The target is a lipocalin/cytosolic fatty-acid binding domain-containing protein from the rumen fluke Calicophoron daubneyi.

Target sequence: MSKFAGTWKFVSNENLEELLTAIGMNEDFIAKSRDDKPTMIIAVSDNDIHMRTEGWTGNLDENLTFDVCSEHKLPSGETYQVTITKESDTRMKAVFTGTATPGHTIYEIRGNELHVSTTAGGVTGKSIFVKS

The binder is a 122-residue nanobody, starting as: QVQLVESGGGVVQAGGSLRLSCAASGSIGNILSMAWYRQAPGNVRRLVAAIVQFLGLTNYEDSVRGRFTISRDNAENTVSLQMNSLKPEDTAIYYCNVITRENPGDPPENSWGQGTQVTVSS

Predicted structure:
């Protein structure tokens, strides 16, 4: 996954507010997200991927093993499952199940751009980043 | 209809702690998020913290990040707000909020509690 590794700077969103509404985000948070310019930091080893997203809305760290269904425990005691699959050298897909709002995220390299599309609640939103 | 019962408000010295609790009951459907808002006198009601079912995402107002912790405990449909290192500017009426959806494709619905007063004296 060498093409995914690195630091990725925010460029733009597409349909983000509709996605956030569909997954139950609060109106105040959606308003705040309009000015958020997150950075993604991706590290890839043989079978593992670490993705860190840093922004105004907070930081998120994800540690996944390709093709292994991982169980994640929420602070509420609820769980969900995620499996990330390498579909090609430029495309990977994370599927979220076992939750009230299942969905998936597609990560795709297009030249110097990283396209991150999340589909959940019947809505697809996208964020575009460029390698710094 | 969803009914929300809030508790835990009160008067506390600056630097102290409080824990707010909110229990949701009634025709809940699917809970998409649970949240706390606050309203100081003369101000609009603003989000303090939210926990979203989608991937367990948490959101905090900047001024409370690191001091407040929202959690959804194993008790059914209960959300809590642990408030540490309280400051006089945290004084407000705190409202519980729940966002629900009855059926796939329906628009989300908001439900609100009656509010509980938190007063932080210096």
């Amino acid at each position: 996954m060498s093409k995914f590794a690195g630091t990725w700077k925010f460029v733009s969103n597409e349909n983000l507010e509709e996605l956030l509404t569909a997954i139950g985000m609060n109106e105040d948070f959606i308003a705040k997200s309009r000015d958020d310019k997150p950075t993604m930091i991706i590290a890839v080893s043989d079978n593992d991927i670490h993705m860190r997203t840093e922004g105004w809305t907070g930081n998120l760290d994800e540690n996944l093993t390709f093709d292994v269904c991982s169980e994640h425990k929420l602070p509420s005691g609820e769980t969900y499952q995620v499996t990330i699959t390498k579909e090609s050298d430029t495309r990977m897909k994370a599927v979220f199940t076992g939750t009230a709002t299942p969905g998936h995220t597609i990560y795709e390299i297009r030249g110097n751009e990283l396209h991150v599309s999340t589909t959940a609640g019947g809505v697809t939103g996208k964020s575009i980043f460029v390698k710094s | 209809q969803v009914q929300l019962v809030e508790s835990g408000g009160g008067v506390v010295q600056a630097g102290g702690s409080l824990r707010l609790s909110c229990a949701a009951s009634g025709s809940i459907g699917n809970i998409l998020s649970m949240a706390w808002y606050r309203q100081a006198p003369g101000n609009v009601r603003r989000l303090v913290a939210a926990i979203v079912q989608f991937l367990g995402l948490t959101n905090y107002e900047d001024s409370v990040r690191g001091r407040f912790t929202i959690s959804r405990d194993n008790a059914e449909n209960t959300v809590s707000l642990q408030m540490n290192s309280l400051k006089p500017e945290d004084t407000a009426i705190y409202y519980c909020n729940v966002i629900t959806r009855e059926n796939p494709g329906d628009p989300p619905e908001n439900s609100w509690g009656q509010g509980t007063q938190v007063t932080v004296s210096s």

The site spans the target's helices and connecting loop from T21 to K32, plus nearby strands and loops. Numbering is sequential along each chain and follows no antibody scheme. All structures and binding effects here are computed; none is measured. Each design mutates the best one so far, called the template.

## Design 1

Q: Is A50G+I99E predicted to improve on the starting template?

A: No, it is a large step backward. Binder I99 in CDR3 originally rests against target N26, which binder A50 grazes. The mutant has no reliable pose, so any penalty from placing a charge there is conjecture.

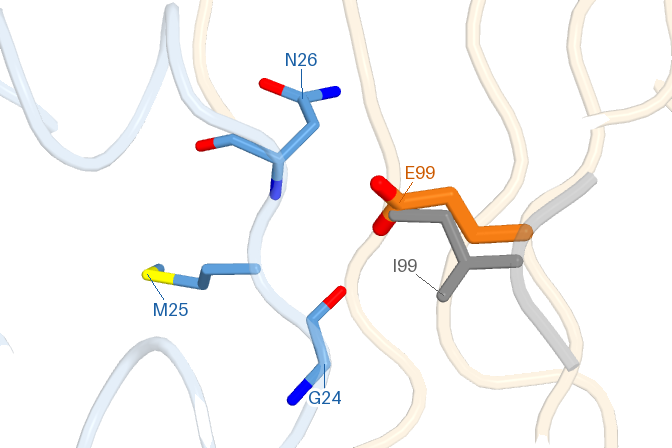
Binder I99E near target G24, M25 and N26, with the old side chain gray, the new one orange and target residues blue. These views use one predicted model apiece and draw its polar contacts as dashes; the text follows the consensus of the predictions, so the two can differ.

## Design 2

Q: Should A50R+N97H bind more tightly or more loosely than the template?

A: Far more loosely, by prediction. Binder N97 hydrogen-bonds to target N26 in the template, with A50 close by. Larger side chains may crowd this spot, but the mutant cannot be placed with confidence.

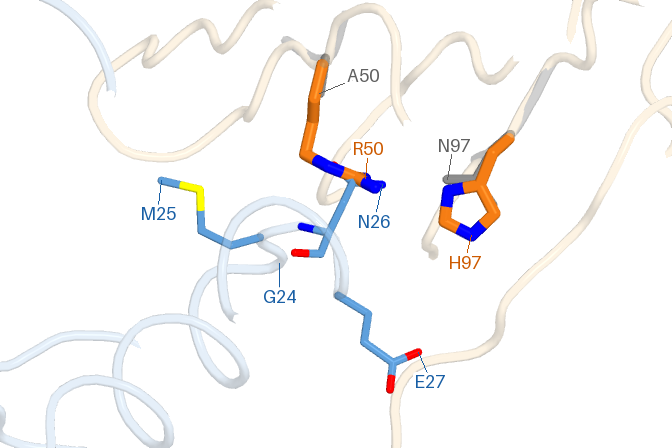
Binder A50R+N97H, laid onto the template's pose, near target G24 through E27.

## Design 3

Q: Will S33K+I51F strengthen predicted binding?

A: No, it weakens greatly, and the pose becomes uncertain. In the template, binder S33 hydrogen-bonds to the target's G24 backbone, while I51 makes no lasting contact. Lysine may be too long to replace serine here, though either mutation could be responsible.

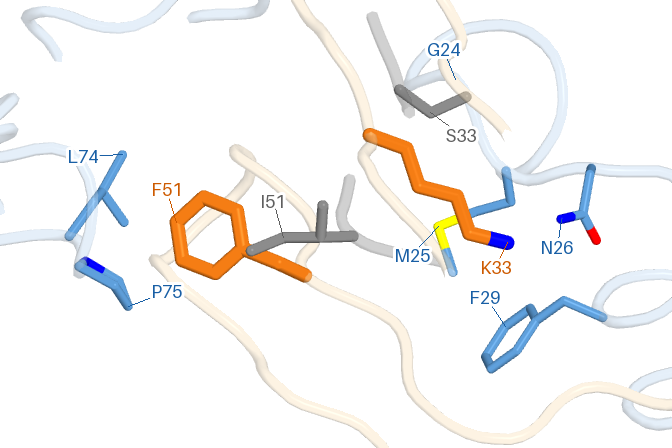
Binder S33K+I51F with target G24, M25, N26, F29, L74 and P75.

## Design 4

Q: Is L55K+T58I a predicted improvement?

A: Yes, a large one, and it becomes the template. In CDR2, L55 lies against target Y80 and F96; K55 instead lies along target L60 and forms a salt bridge with E62. Lysine's hydrocarbon stem and charged tip plausibly suit this pair. Binder position 58 only brushes target T57 before and after, so K55 is the likelier contributor, though it is not tested alone.

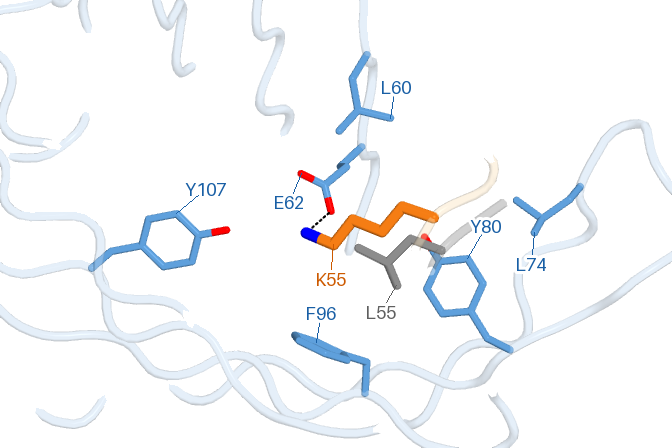
Binder L55K among target L60, E62, Y80 and F96.

## Design 5

Q: Is tighter or looser binding expected from A50G+N59L?

A: Looser. Binder G50 gives up most of alanine's contact with target F29, while L59 keeps F29 but loses T57. The hydrogen bond from binder N97 to target N26 also disappears, so the cost may extend beyond the mutated positions.

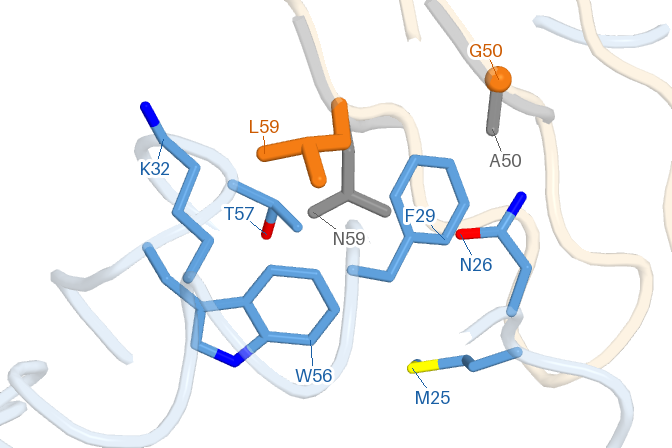
Binder A50G+N59L near target N26, F29 and T57.

## Design 6

Q: Does A50G+R101L engage the target more strongly in the model?

A: No, about as strongly, so the template stays. Glycine again thins the contact with target F29. Binder L101 trades arginine's hydrogen bond to the target's A22 backbone for glancing contact with A100 and T101. Neither original contact seems essential, unless the mutations offset each other.

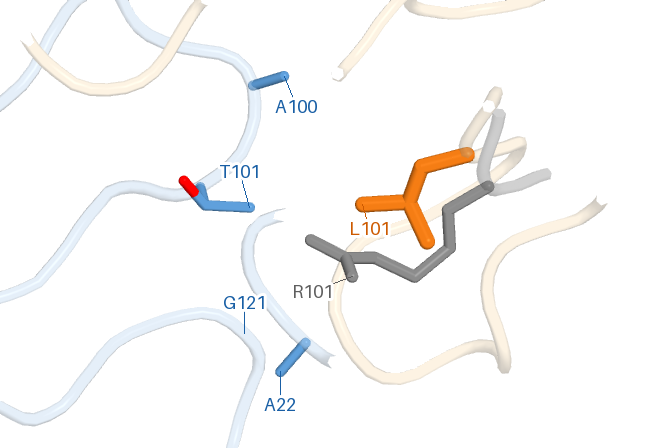
Binder R101L near target A22, A100, T101 and G121.

## Design 7

Q: Is N59R+N97R predicted to improve on the template?

A: No, it is a step backward. Binder R59 keeps its neighbors and adds a hydrogen bond to the target's T57 backbone. R97 exchanges the hydrogen bond to target N26 for a salt bridge with E27, and binder I99 also loses its packing against N26. The new polar contacts may not repay that loss.

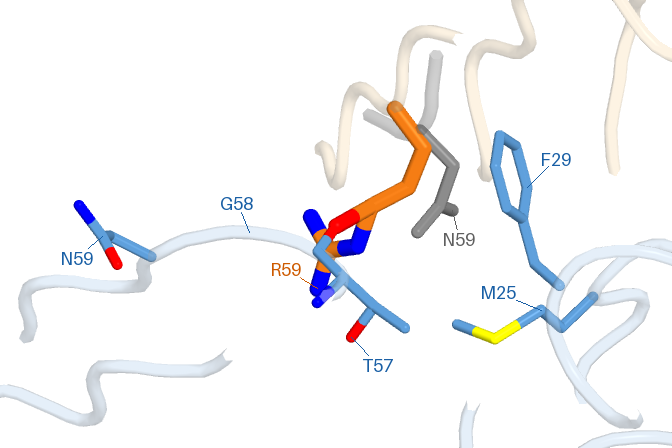
Binder N59R beside target M25, F29, T57 and G58.

## Design 8

Q: Should I58F+I99F tighten or loosen binding?

A: It is predicted to loosen it greatly. Binder F58 reaches target P75, but F99 keeps only G24 of isoleucine's partners, G24 and N26. Binder L47 also loses its contact with target N26 and its backbone hydrogen bond to D28. The bulky rings may unsettle the fit.

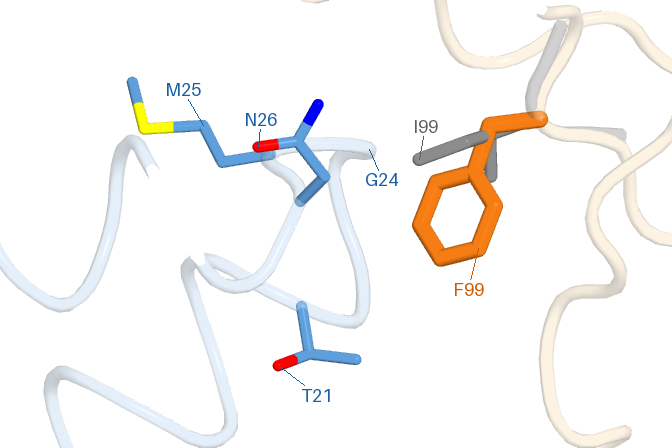
Binder I99F beside target T21, G24, M25 and N26.

## Design 9

Q: Will Q53S+K55G give a stronger modelled hold on the target?

A: No, a much weaker one. Binder S53 retains the hydrogen bond to target E78 but loses those to T99 and A100. With no side chain, G55 forfeits both target L60 and the E62 salt bridge, consistent with an important role for lysine.

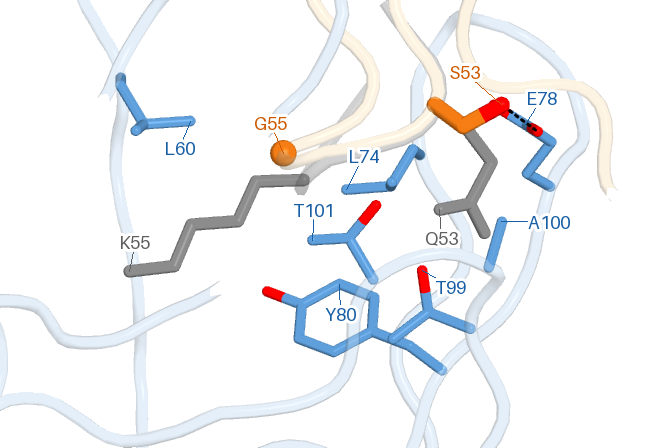
Binder Q53S+K55G near target L60, L74, E78, T99 and A100.

## Design 10

Q: Does N59E+I99N come out as a predicted improvement?

A: No, as a setback. Binder E59 still rests on target F29 and T57, but N99 loses N26 and only skims G24. Asparagine probably covers this loop less well than branched, nonpolar isoleucine.

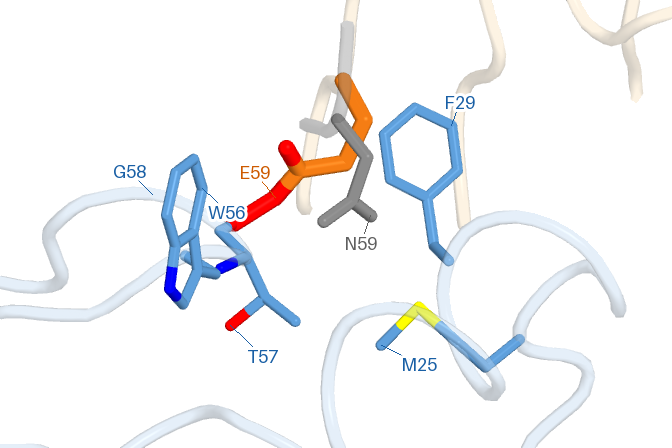
Binder N59E near target F29, W56 and T57.

## Design 11

Q: Is N59E+R101L expected to bind more tightly or more loosely?

A: More loosely. Binder E59 gains a salt bridge with target K32 but leaves T57, and L101 again lacks the hydrogen bond to target A22. Since R101L is tolerated in design 6, suspicion falls on the glutamate.

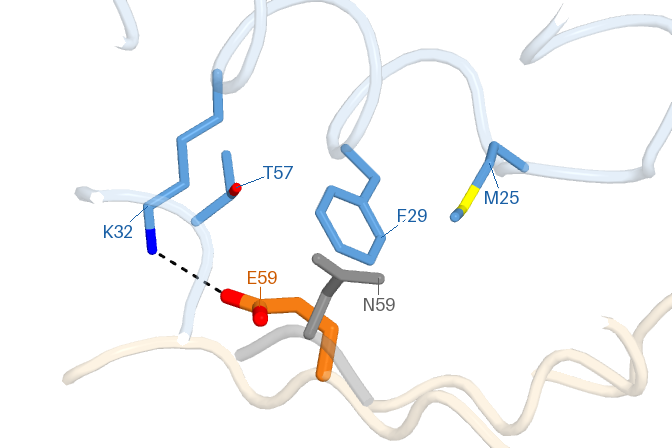
Binder N59E with target M25, F29, K32 and T57.

## Design 12

Q: Will L32R+S33Y let the binder engage more strongly?

A: No, far less strongly by prediction, with no dependable pose. In the template, binder L32 nestles against target I23 and G24, and S33 hydrogen-bonds to the G24 backbone. Both designs that enlarge S33 fare badly, suggesting little room, although each carries another mutation.

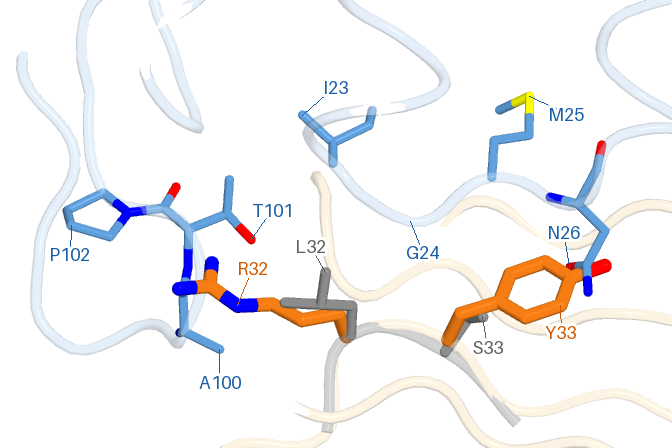
Binder L32R+S33Y, laid onto the template's pose, near target I23, G24, M25 and A100.

## Design 13

Q: Is Q53S+P104V predicted to improve on the template?

A: Yes, and both mutations carry forward. Binder S53 keeps only the hydrogen bond to target E78, against which binder R72 now packs. Where P104 has no stable contact, V104 meets target G121, plausibly because a compact nonpolar group fits against glycine's exposed backbone. Credit cannot be divided, but the result points to K55G as the main problem in design 9.

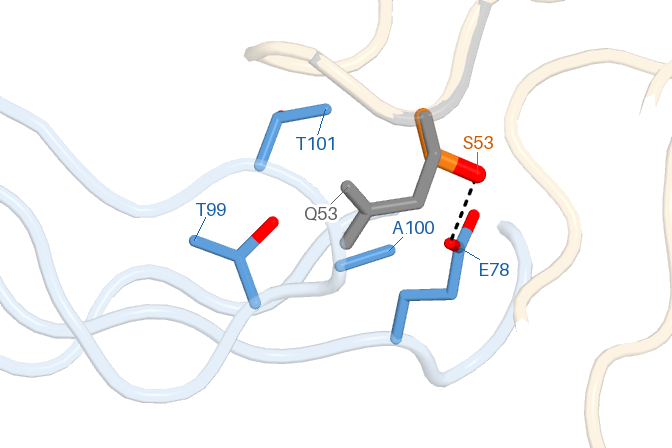
Binder Q53S beside target E78, T99, A100 and T101.

## Design 14

Q: Does A50M+G56F make computed binding tighter or looser?

A: Much looser. Binder M50 contacts target M25 and N26 in place of F29, while F56 presses on target L74 and Y80, where glycine merely grazes L74. Meanwhile, binder S53, K55 and N59 lose contacts with target E78, L60 and T57, respectively. The added bulk appears to displace CDR2.

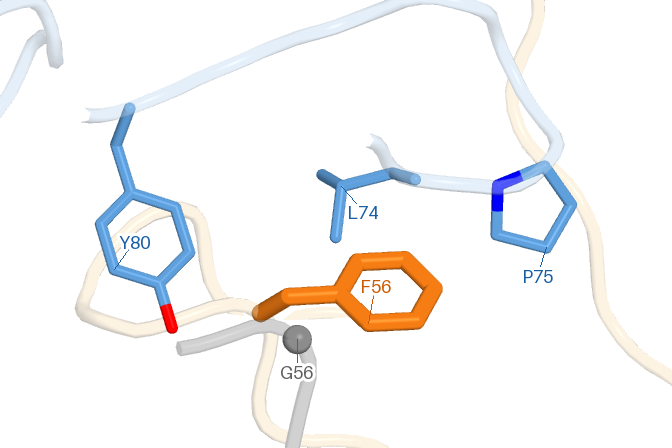
Binder G56F near target L74, P75 and Y80.

## Design 15

Q: Will N30P+G105K strengthen predicted binding?

A: No, it stays about the same, and the template is kept. Binder P30 sits more firmly on target A100 than asparagine does, while K105 loses glycine's faint contact with target G121. Binder V104 shifts from target G121 to A22, and R101 from A22 to A100. Gains and losses seem to cancel.

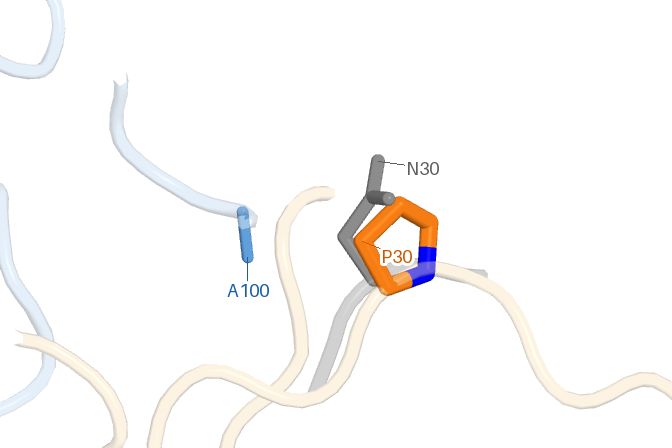
Binder N30P beside target A100.

## What the target favors

The best design is design 13, carrying Q53S+L55K+T58I+P104V, and its predicted binding is far better than the starting nanobody's.

Final sequence: QVQLVESGGGVVQAGGSLRLSCAASGSIGNILSMAWYRQAPGNVRRLVAAIVSFKGLINYEDSVRGRFTISRDNAENTVSLQMNSLKPEDTAIYYCNVITRENVGDPPENSWGQGTQVTVSS

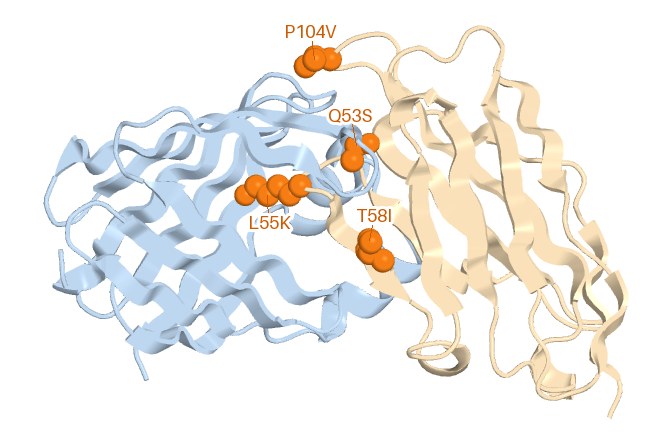
The final complex, with the target pale blue, the binder pale orange and the side chains of Q53S+L55K+T58I+P104V as orange spheres.

The predictions favor a close fit around target I23 through F29. On the binder, this means nonpolar L32, L47, F54 and I99 for packing, small S33 for the target's G24 backbone, and Y37 and N97 as hydrogen-bond partners for target N26.

Across the rest of the site, they favor binder K55 against target L60 and E62, neutral N59 against F29 and T57, a hydrogen-bond donor at 53 and positive R72 beside E78, and compact V104 against G121.

They disfavor designs with added bulk at binder positions 33, 50, 56 or 97, replacements for N59 or I99, or no side chain at 55. Because the mutations come in pairs, these preferences remain inferences. A new salt bridge or aromatic contact does not ensure tighter predicted binding when existing contacts are lost along the way.